The target was a bacterial nucleotidyltransferase.

Target sequence: MNYNKFEKALRRLDERYQDYLKSFKRDELLESDRESIKESCIQRFETCFDTLWKHLKKYLEEEVGIVEVPNGPNPIFRLALENYLIDDYEVWYNYNRKRIGTSHDYSETKADESINILNEFIEDSIVLYEKLSGK

Starting antibody Fv, numbered sequentially along each chain: VH: EVQLQESGPGLVKPSETLSLTCTVSGDYTRLWLKNWIRQPPGRALEWMGYILVKDLAYYSLSLRSRITISRDTSKNQYSLRLSSVTAADTAMYYCALTYLLDPGMNYWGQGTTVTVSS VL: DIVLTQSPSSLSASVGDRVTITCRASESIYLNGNNYLHWFQQKPGKAPKLLIYLASKLQSGVPSRFSGSGSGTDFTLTISSLQPEDFATYYCQQTASRLRTFGQGTKLEIK

The two are predicted to dock like this:
């Protein structure tokens, strides 16, 4: 399988999240600058989440050989659990809930909730990437 | 720029535990695999294992029963423990980082010699 | 374990020569669109230095006289015009498996 899009999305999210964490130590930044970094983190989270589950779907089809794999994040995560690719469906279900919340009705509260799960999401995504790619 | 430095005792008695620490400095992210490699005198390089986020670790089959790699993210360090050592464990020990997403990014420490002797 | 066998085990060559070193894997290391084979140079008393990654990609700061080729199970490191500073031991490494392995090494002597 080709993991280039997932790799790029994961790197871009991790780097931008580091920028966000560092932004609280940069006195020269305006609040609007920090808000822009946070918005970029949310957009990169959306991209990373979308590429993640689509690569996971393709892995289940091509490497595991599952026929008629469903098309949607939550059914894919359930199959991933059944195939020992993830260890907690509820965690990934919650990531999907946050993903949906960021794209439909943006609010400062929903953005804050999404930024708060990024550390865990990035680490879980790294573990999943390592498992799928075998690196 | 990332720099690595191995530290720990250079002499370990047989049957005891070899313990080393790698201190990492510079721009270092959680996407790096944290490896230990050793080289007995005059012999080939031997990969021992690595650790990744969430304490996910993999070890060579020959060492699996005796090795533990652990991390301390608050100190930017990771460690090697090798139990029940013998003279065969005498080697130069290296810590090294491999970027998970781009295997061409490799940083090595200078190495530290550990001798197993009475 | 994926076994990597290098050939030759040692080699003598003159400055200016073209040198080739081979690495054969016990099974294919082509995975996810890449060949996960890397080449290292190690001088006495020094840590290994990465030269070539993913079979053919030149690491930053490595002279262009070094090149890599091959796919699947058979790989080659080439030095197009040997220099005195190229005296070293060369190792291949695979990362197609989580259980990384190195080749046994090839000692290159300048003479």
């Amino acid at each position: 399988m080709n993991y280039n899009k997932f790799e790029k999305a994961l790197r871009r999210l991790d780097e931008r999240y580091q920028d966000y964490l560092k932004s609280f130590k940069r006195d020269e930044l305006l609040e609007s600058d920090r808000e822009s970094i946070k918005e970029s983190c949310i957009q990169r989270f959306e991209t990373c989440f979308d590429t993640l589950w689509k690569h996971l779907k393709k892995y289940l089809e091509e490497e595991v050989g599952i026929v008629e794999v469903p098309n949607g994040p939550n059914p894919i995560f359930r199959l991933a659990l059944e195939n020992y690719l993830i260890d907690d469906y509820e965690v990934w279900y919650n990531y999907n809930r946050k993903r949906i919340g960021t794209s439909h009705d943006y609010s400062e509260t929903k953005a804050d909730e999404s930024i708060n799960i990024l550390n865990e999401f990035i680490e879980d995504s790294i573990v999943l990437y390592e498992k799928l790619s075998g690196k | 720029e990332v720099q690595l430095q191995e530290s720990g005792p250079g002499l370990v008695k047989p049957s005891e535990t070899l313990s080393l620490t790698c201190t990492v400095s510079g721009d270092y992210t959680r996407l790096w695999l944290k490896n230990w490699i050793r080289q007995p005198p005059g012999r080939a390089l031997e990969w021992m294992g690595y650790i990744l986020v969430k304490d996910l670790a993999y070890y060579s089959l020959s060492l699996r029963s005796r090795i533990t790699i652990s991390r301390d993210t608050s100190k930017n360090q990771y460690s090697l423990r090798l139990s029940s050592v013998t003279a065969a464990d005498t080697a130069m020990y290296y810590c090294a980082l491999t970027y998970l997403l781009d295997p061409g990014m490799n940083y090595w420490g200078q190495g530290t010699t550990v001798t197993v002797s009475s | 374990d994926i076994v990597l066998t290098q050939s030759p085990s040692s080699l003598s060559a003159s400055v200016g020569d073209r040198v080739t070193i081979t690495c054969r894997a016990s099974e294919s290391i082509y995975l996810n669109g890449n060949n996960y084979l890397h080449w290292f140079q190690q001088k006495p008393g020094k840590a290994p230095k990465l030269l070539i990654y993913l079979a053919s990609k030149l690491q930053s700061g490595v002279p262009s006289r070094f090149s890599g080729s091959g796919s699947g199970t058979d790989f080659t490191l080439t030095i197009s015009s040997l220099q005195p500073e190229d005296f070293a031991t060369y190792y291949c490494q695979q990362t197609a498996s989580r259980l990384r392995t190195f080749g046994q090494g090839t000692k290159l002597e300048i003479k």

All structures were computed, and each outcome came from comparing modelled interfaces rather than from measurement.

## Variant 1: heavy-chain 58

Heavy-chain p.Tyr58Phe left predicted binding essentially unchanged. Tyr58, in CDR-H2, had rested against target Glu130, which phenylalanine only grazed. Heavy-chain Asp27 also lost its salt bridge to target Lys22. Neither loss seemed costly, and the starting design remained the template.

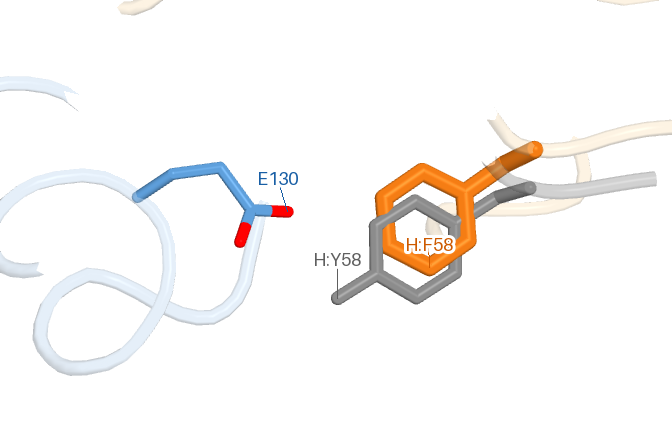
Heavy-chain p.Tyr58Phe beside target Glu130, with the old side chain gray, the new one orange and target residues blue. Here and below, any dashes link polar atoms that lie close in one sampled model; the discussion ignores those that don't recur across predictions.

## Variant 2: heavy-chain 101

Heavy-chain p.Leu101Phe had a positive predicted effect. In CDR-H3, leucine had packed against target Glu7, Arg11 and Tyr129. Phenylalanine kept these and reached target Leu10, which heavy-chain Leu31 relinquished. The larger ring probably fitted this partly nonpolar patch more fully. This variant became the template.

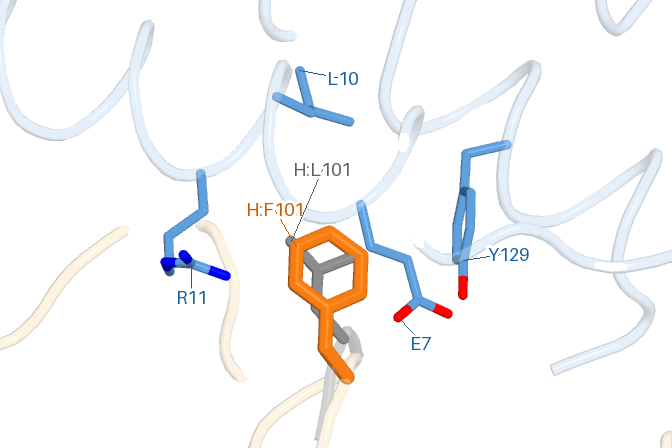
Heavy-chain p.Leu101Phe with target Glu7, Leu10, Arg11 and Tyr129.

## Variant 3: heavy-chain 58

Heavy-chain p.Tyr58Glu performed about like the template in silico and was not kept. In the template, Tyr58 both packed against and hydrogen-bonded to target Glu130, whereas glutamate made no lasting contact. That hydrogen bond apparently contributed little.

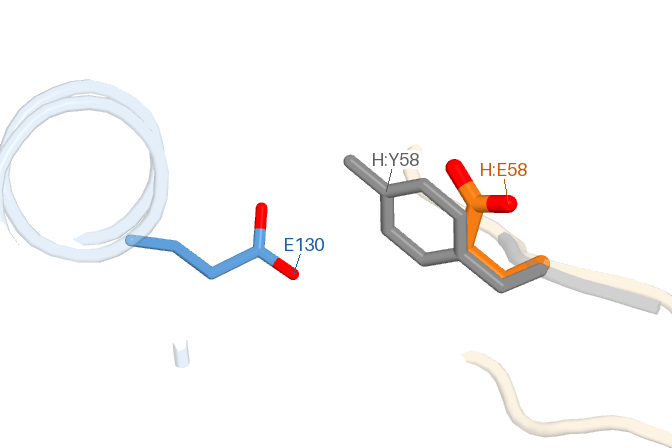
Heavy-chain p.Tyr58Glu near target Glu130.

## Variant 4: CDR-H3 and CDR-L1

Heavy-chain p.Leu100Tyr and p.Phe101Asp, with light-chain p.Tyr36Lys, weakened predicted binding and were discarded. Tyr100 still met target Tyr129 and added contacts with Ser133 and Lys135. Asp101 formed a salt bridge to target Lys135 but abandoned the patch phenylalanine had covered. Light-chain Lys36 lost tyrosine's faint touch on target Lys135. New polar contacts may not have repaid the lost packing, though no swap was isolated.

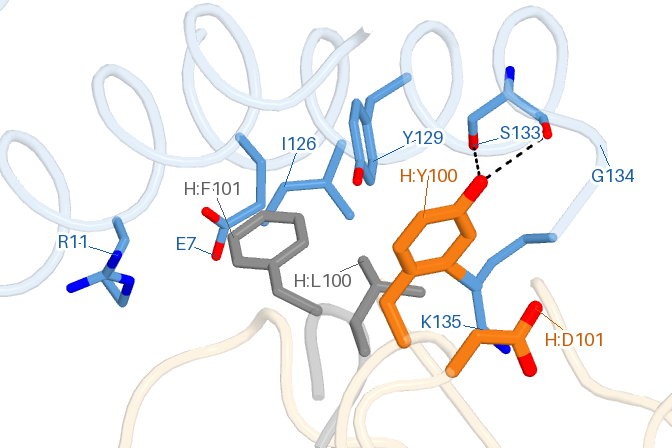
Heavy-chain p.Leu100Tyr and p.Phe101Asp with target residues including Tyr129, Ser133 and Lys135.

## Variant 5: heavy-chain 99

With heavy-chain p.Tyr99Met, the predicted effect was negative, so the template stood. Both side chains merely brushed target Arg11 from CDR-H3. Heavy-chain Tyr58 lost its hydrogen bond to target Glu130, but that had been dispensable in variant 3. The contacts did not explain the decline.

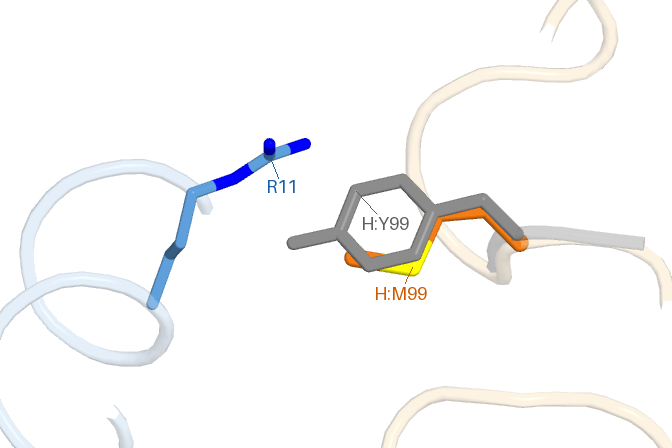
Heavy-chain p.Tyr99Met beside target Arg11.

## Variant 6: light-chain 98

Light-chain p.Arg98Lys made no appreciable difference to predicted binding and was not adopted. In CDR-L3, lysine retained arginine's packing and backbone hydrogen bond with target Glu130, but lost the salt bridge to it and the contact with Gly134. Heavy-chain Leu56 and Tyr58 also left target Glu130, suggesting that this area tolerated rearrangement.

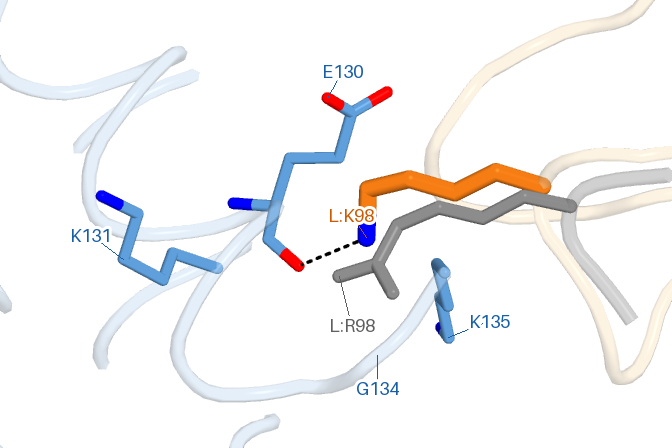
Light-chain p.Arg98Lys with target Glu130, Lys131, Gly134 and Lys135.

## Variant 7: the heavy-chain loops

Together, heavy-chain p.Arg30His, p.Leu52Gln and p.Phe101Tyr underperformed in silico and were dropped. His30 exchanged arginine's salt bridges to target Asp14 and Glu123 for hydrogen bonds to Asp14 and Gln18, while still bonding to Asn119. Gln52 hydrogen-bonded to target Glu130 but lost leucine's packing on Ile126. Tyr101 no longer reached target Leu10 or Arg11. Reduced nonpolar contact was a plausible cause, although the swaps could not be judged separately.

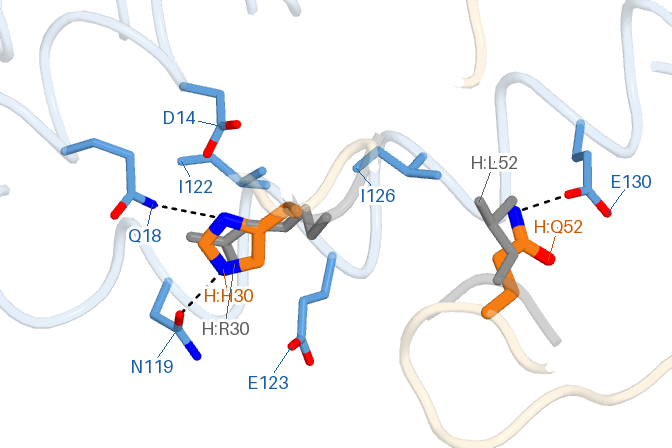
Heavy-chain p.Arg30His and p.Leu52Gln with target residues including Asp14, Gln18, Ile126 and Glu130.

## Variant 8: CDR-H3 and CDR-L1

Combining heavy-chain p.Tyr99Phe and p.Phe101Asp with light-chain p.Asn32Asp made predicted binding far weaker, and the template was retained. Phe99 gained packing on target Glu7 and Arg11, but Asp101 replaced the ring's contacts with a negative charge close to Glu7. Light-chain Asp32 lost asparagine's hydrogen bond to the backbone of target Ser133. Repulsion and lost packing at heavy-chain 101 were likely contributors, though neither was tested alone.

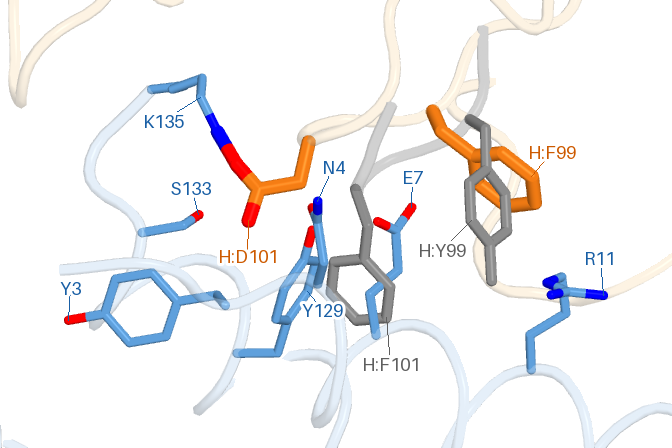
Heavy-chain p.Phe101Asp and p.Tyr99Phe near target Glu7, Arg11 and Tyr129, with the old binder laid onto the new pose.

## Variant 9: CDR-H3 and CDR-L3

The predicted effect of heavy-chain p.Thr98Gly and p.Phe101Leu plus light-chain p.Arg98His was negative, and none was kept. Heavy-chain 98 had no stable target contact before or after, although glycine can loosen a loop. Leu101 gave up target Leu10, undoing the swap favored in variant 2. Light-chain His98 lost the salt bridge to target Glu130 and bonded to the Lys135 backbone. The reversion probably explained part of the loss.

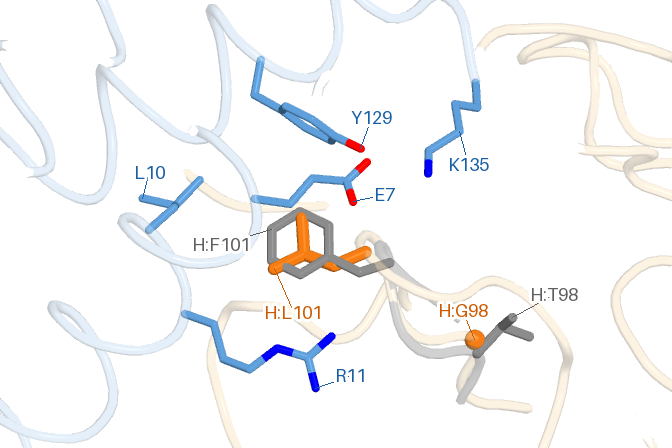
Heavy-chain p.Phe101Leu and p.Thr98Gly with target Glu7, Leu10, Arg11, Tyr129 and Lys135.

## Variant 10: heavy-chain 30

Heavy-chain p.Arg30Leu outperformed the template in silico and replaced it. In CDR-H1, arginine had formed salt bridges to target Asp14 and Glu123 and hydrogen bonds to Asn119. Leucine lost these but still packed on target Ile122 and Glu123, while its backbone and neighboring heavy-chain Thr29 hydrogen-bonded to target Asp14. Exposed salt bridges often contribute little, and a compact nonpolar side chain may have let the loop settle better.

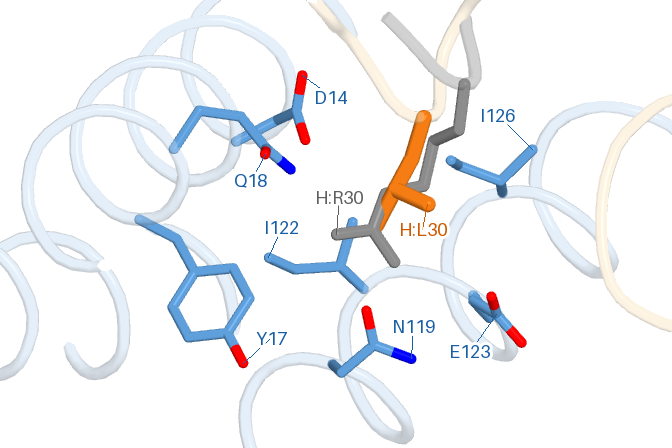
Heavy-chain p.Arg30Leu with target residues including Asp14, Asn119, Ile122 and Glu123.

## Variant 11: CDR-H2, CDR-H3 and CDR-L3

Predicted binding was weaker after heavy-chain p.Tyr58Lys and p.Leu100Val with light-chain p.Arg100Glu, so these were set aside. Lys58 lost tyrosine's contacts with target Glu130, despite its complementary charge. The shorter Val100 still packed on target Tyr129. Light-chain Glu100 lost a marginal contact with target Lys135, and light-chain Arg98 lost its packing and backbone bond with target Glu130. The responsible swap remained unclear.

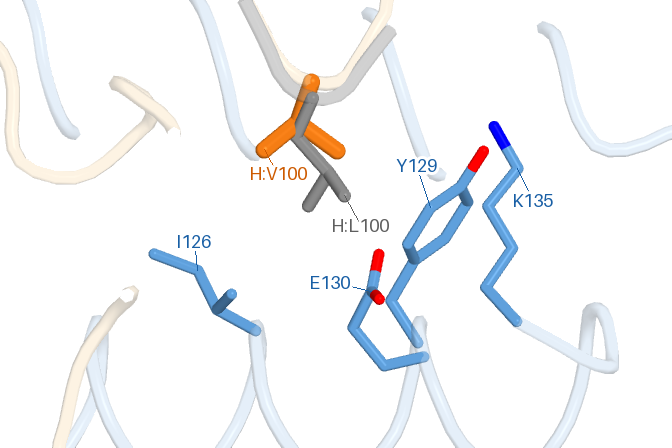
Heavy-chain p.Leu100Val with target Ile126, Tyr129, Glu130 and Lys135.

## Variant 12: CDR-H1, CDR-H3 and CDR-L1

Heavy-chain p.Thr29Ser and p.Tyr99Asp, with light-chain p.Asn32His, strengthened predicted binding and formed the new template. Ser29 preserved threonine's hydrogen bond to target Asp14. Asp99 made a salt bridge to target Arg11, which tyrosine had only skimmed, and heavy-chain Asp27 regained its bridge to target Lys22. Light-chain 32 stayed marginal at target Ser133. Pairing with target Arg11 offered a reasonable explanation, but the gain belonged to the combination.

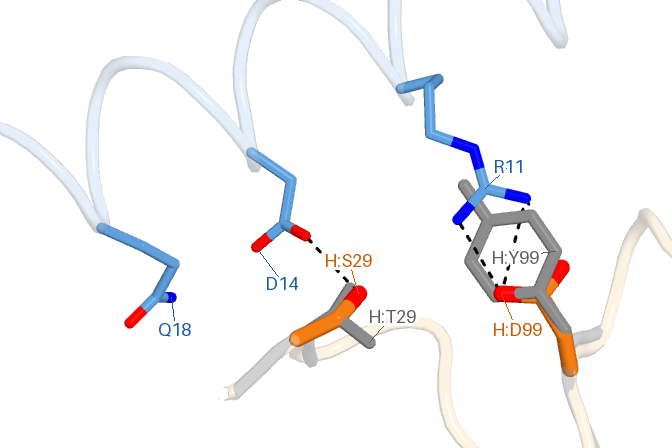
Heavy-chain p.Thr29Ser and p.Tyr99Asp with target Arg11, Asp14 and Gln18.

## Variant 13: heavy-chain 31

Heavy-chain p.Leu31Met underperformed in silico and was not carried forward. Methionine kept leucine's CDR-H1 contacts with target Leu10, Arg11 and Ile126 and added Asp14, but heavy-chain Leu30 slipped off target Glu123. The site seemed to prefer leucine's branched shape to a longer, more flexible chain.

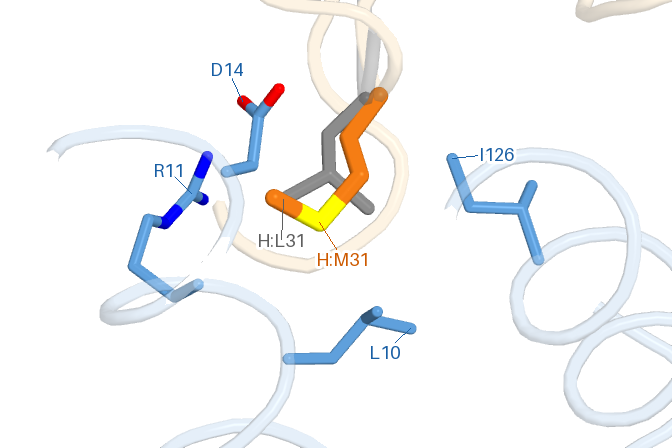
Heavy-chain p.Leu31Met with target Leu10, Arg11, Asp14 and Ile126.

## Variant 14: heavy-chain 31

Heavy-chain p.Leu31Glu had a strongly negative predicted effect, leaving the template in place. The variant could not be positioned reliably, so its contacts were unknown. Leucine had sat against target Leu10 and Ile126, where burying a charge would presumably be costly, especially with acidic Asp14 nearby.

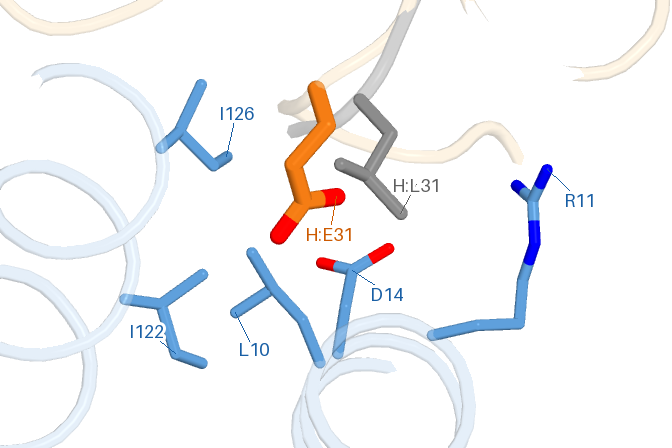
Heavy-chain p.Leu31Glu laid onto the earlier design's pose, with target Leu10, Arg11, Asp14, Ile122 and Ile126.

## Variant 15: light-chain 32

Light-chain p.His32Asn was neutral in silico and was not adopted. Histidine had scarcely reached target Ser133, and asparagine made no persistent contact. This reversion suggested that variant 12 owed its gain to the heavy-chain swaps.

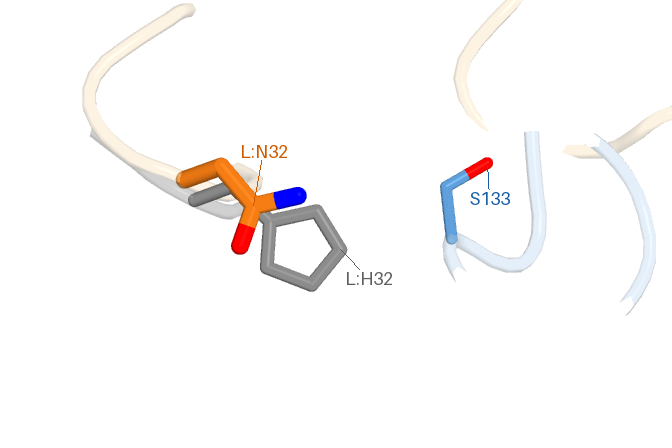
Light-chain p.His32Asn near target Ser133.

## What the target favored

Variant 12 was the best design, with a confidently modelled interface and much stronger predicted binding than the start. It carried heavy-chain p.Thr29Ser, p.Arg30Leu, p.Tyr99Asp and p.Leu101Phe, and light-chain p.Asn32His.

Final sequence: VH: EVQLQESGPGLVKPSETLSLTCTVSGDYSLLWLKNWIRQPPGRALEWMGYILVKDLAYYSLSLRSRITISRDTSKNQYSLRLSSVTAADTAMYYCALTDLFDPGMNYWGQGTTVTVSS VL: DIVLTQSPSSLSASVGDRVTITCRASESIYLHGNNYLHWFQQKPGKAPKLLIYLASKLQSGVPSRFSGSGSGTDFTLTISSLQPEDFATYYCQQTASRLRTFGQGTKLEIK

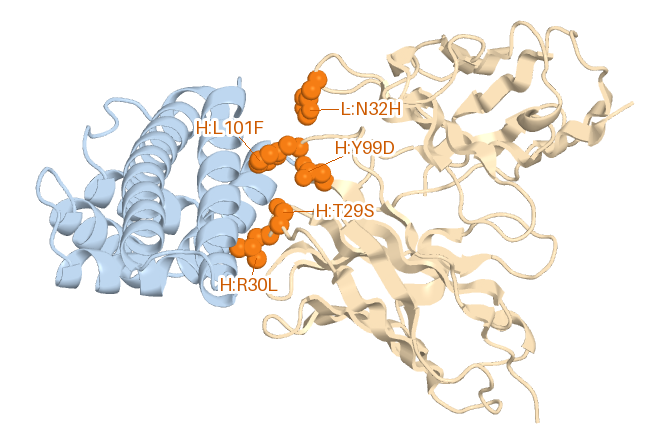
The final complex, with the target pale blue, the binder pale orange and side chains that differ from the start as orange spheres.

The predictions favored nonpolar heavy-chain side chains against the target's helices: leucine at 30 against Ile122, leucine at 31 against Leu10 and Ile126, and phenylalanine at 101 against Leu10 and Tyr129. Heavy-chain Leu52 and Leu100 extended this packing, though they were changed only in combinations.

Around that core, the favored design paired heavy-chain Asp99 with target Arg11 and heavy-chain Ser29 with target Asp14. Heavy-chain 58 and light-chain 32 and 98 tolerated the single swaps tried. The predictions argued against methionine at heavy-chain 31 or 99, most strongly against glutamate at 31, and, less directly, against aspartate at 101 or trading nonpolar packing for extra polar contacts.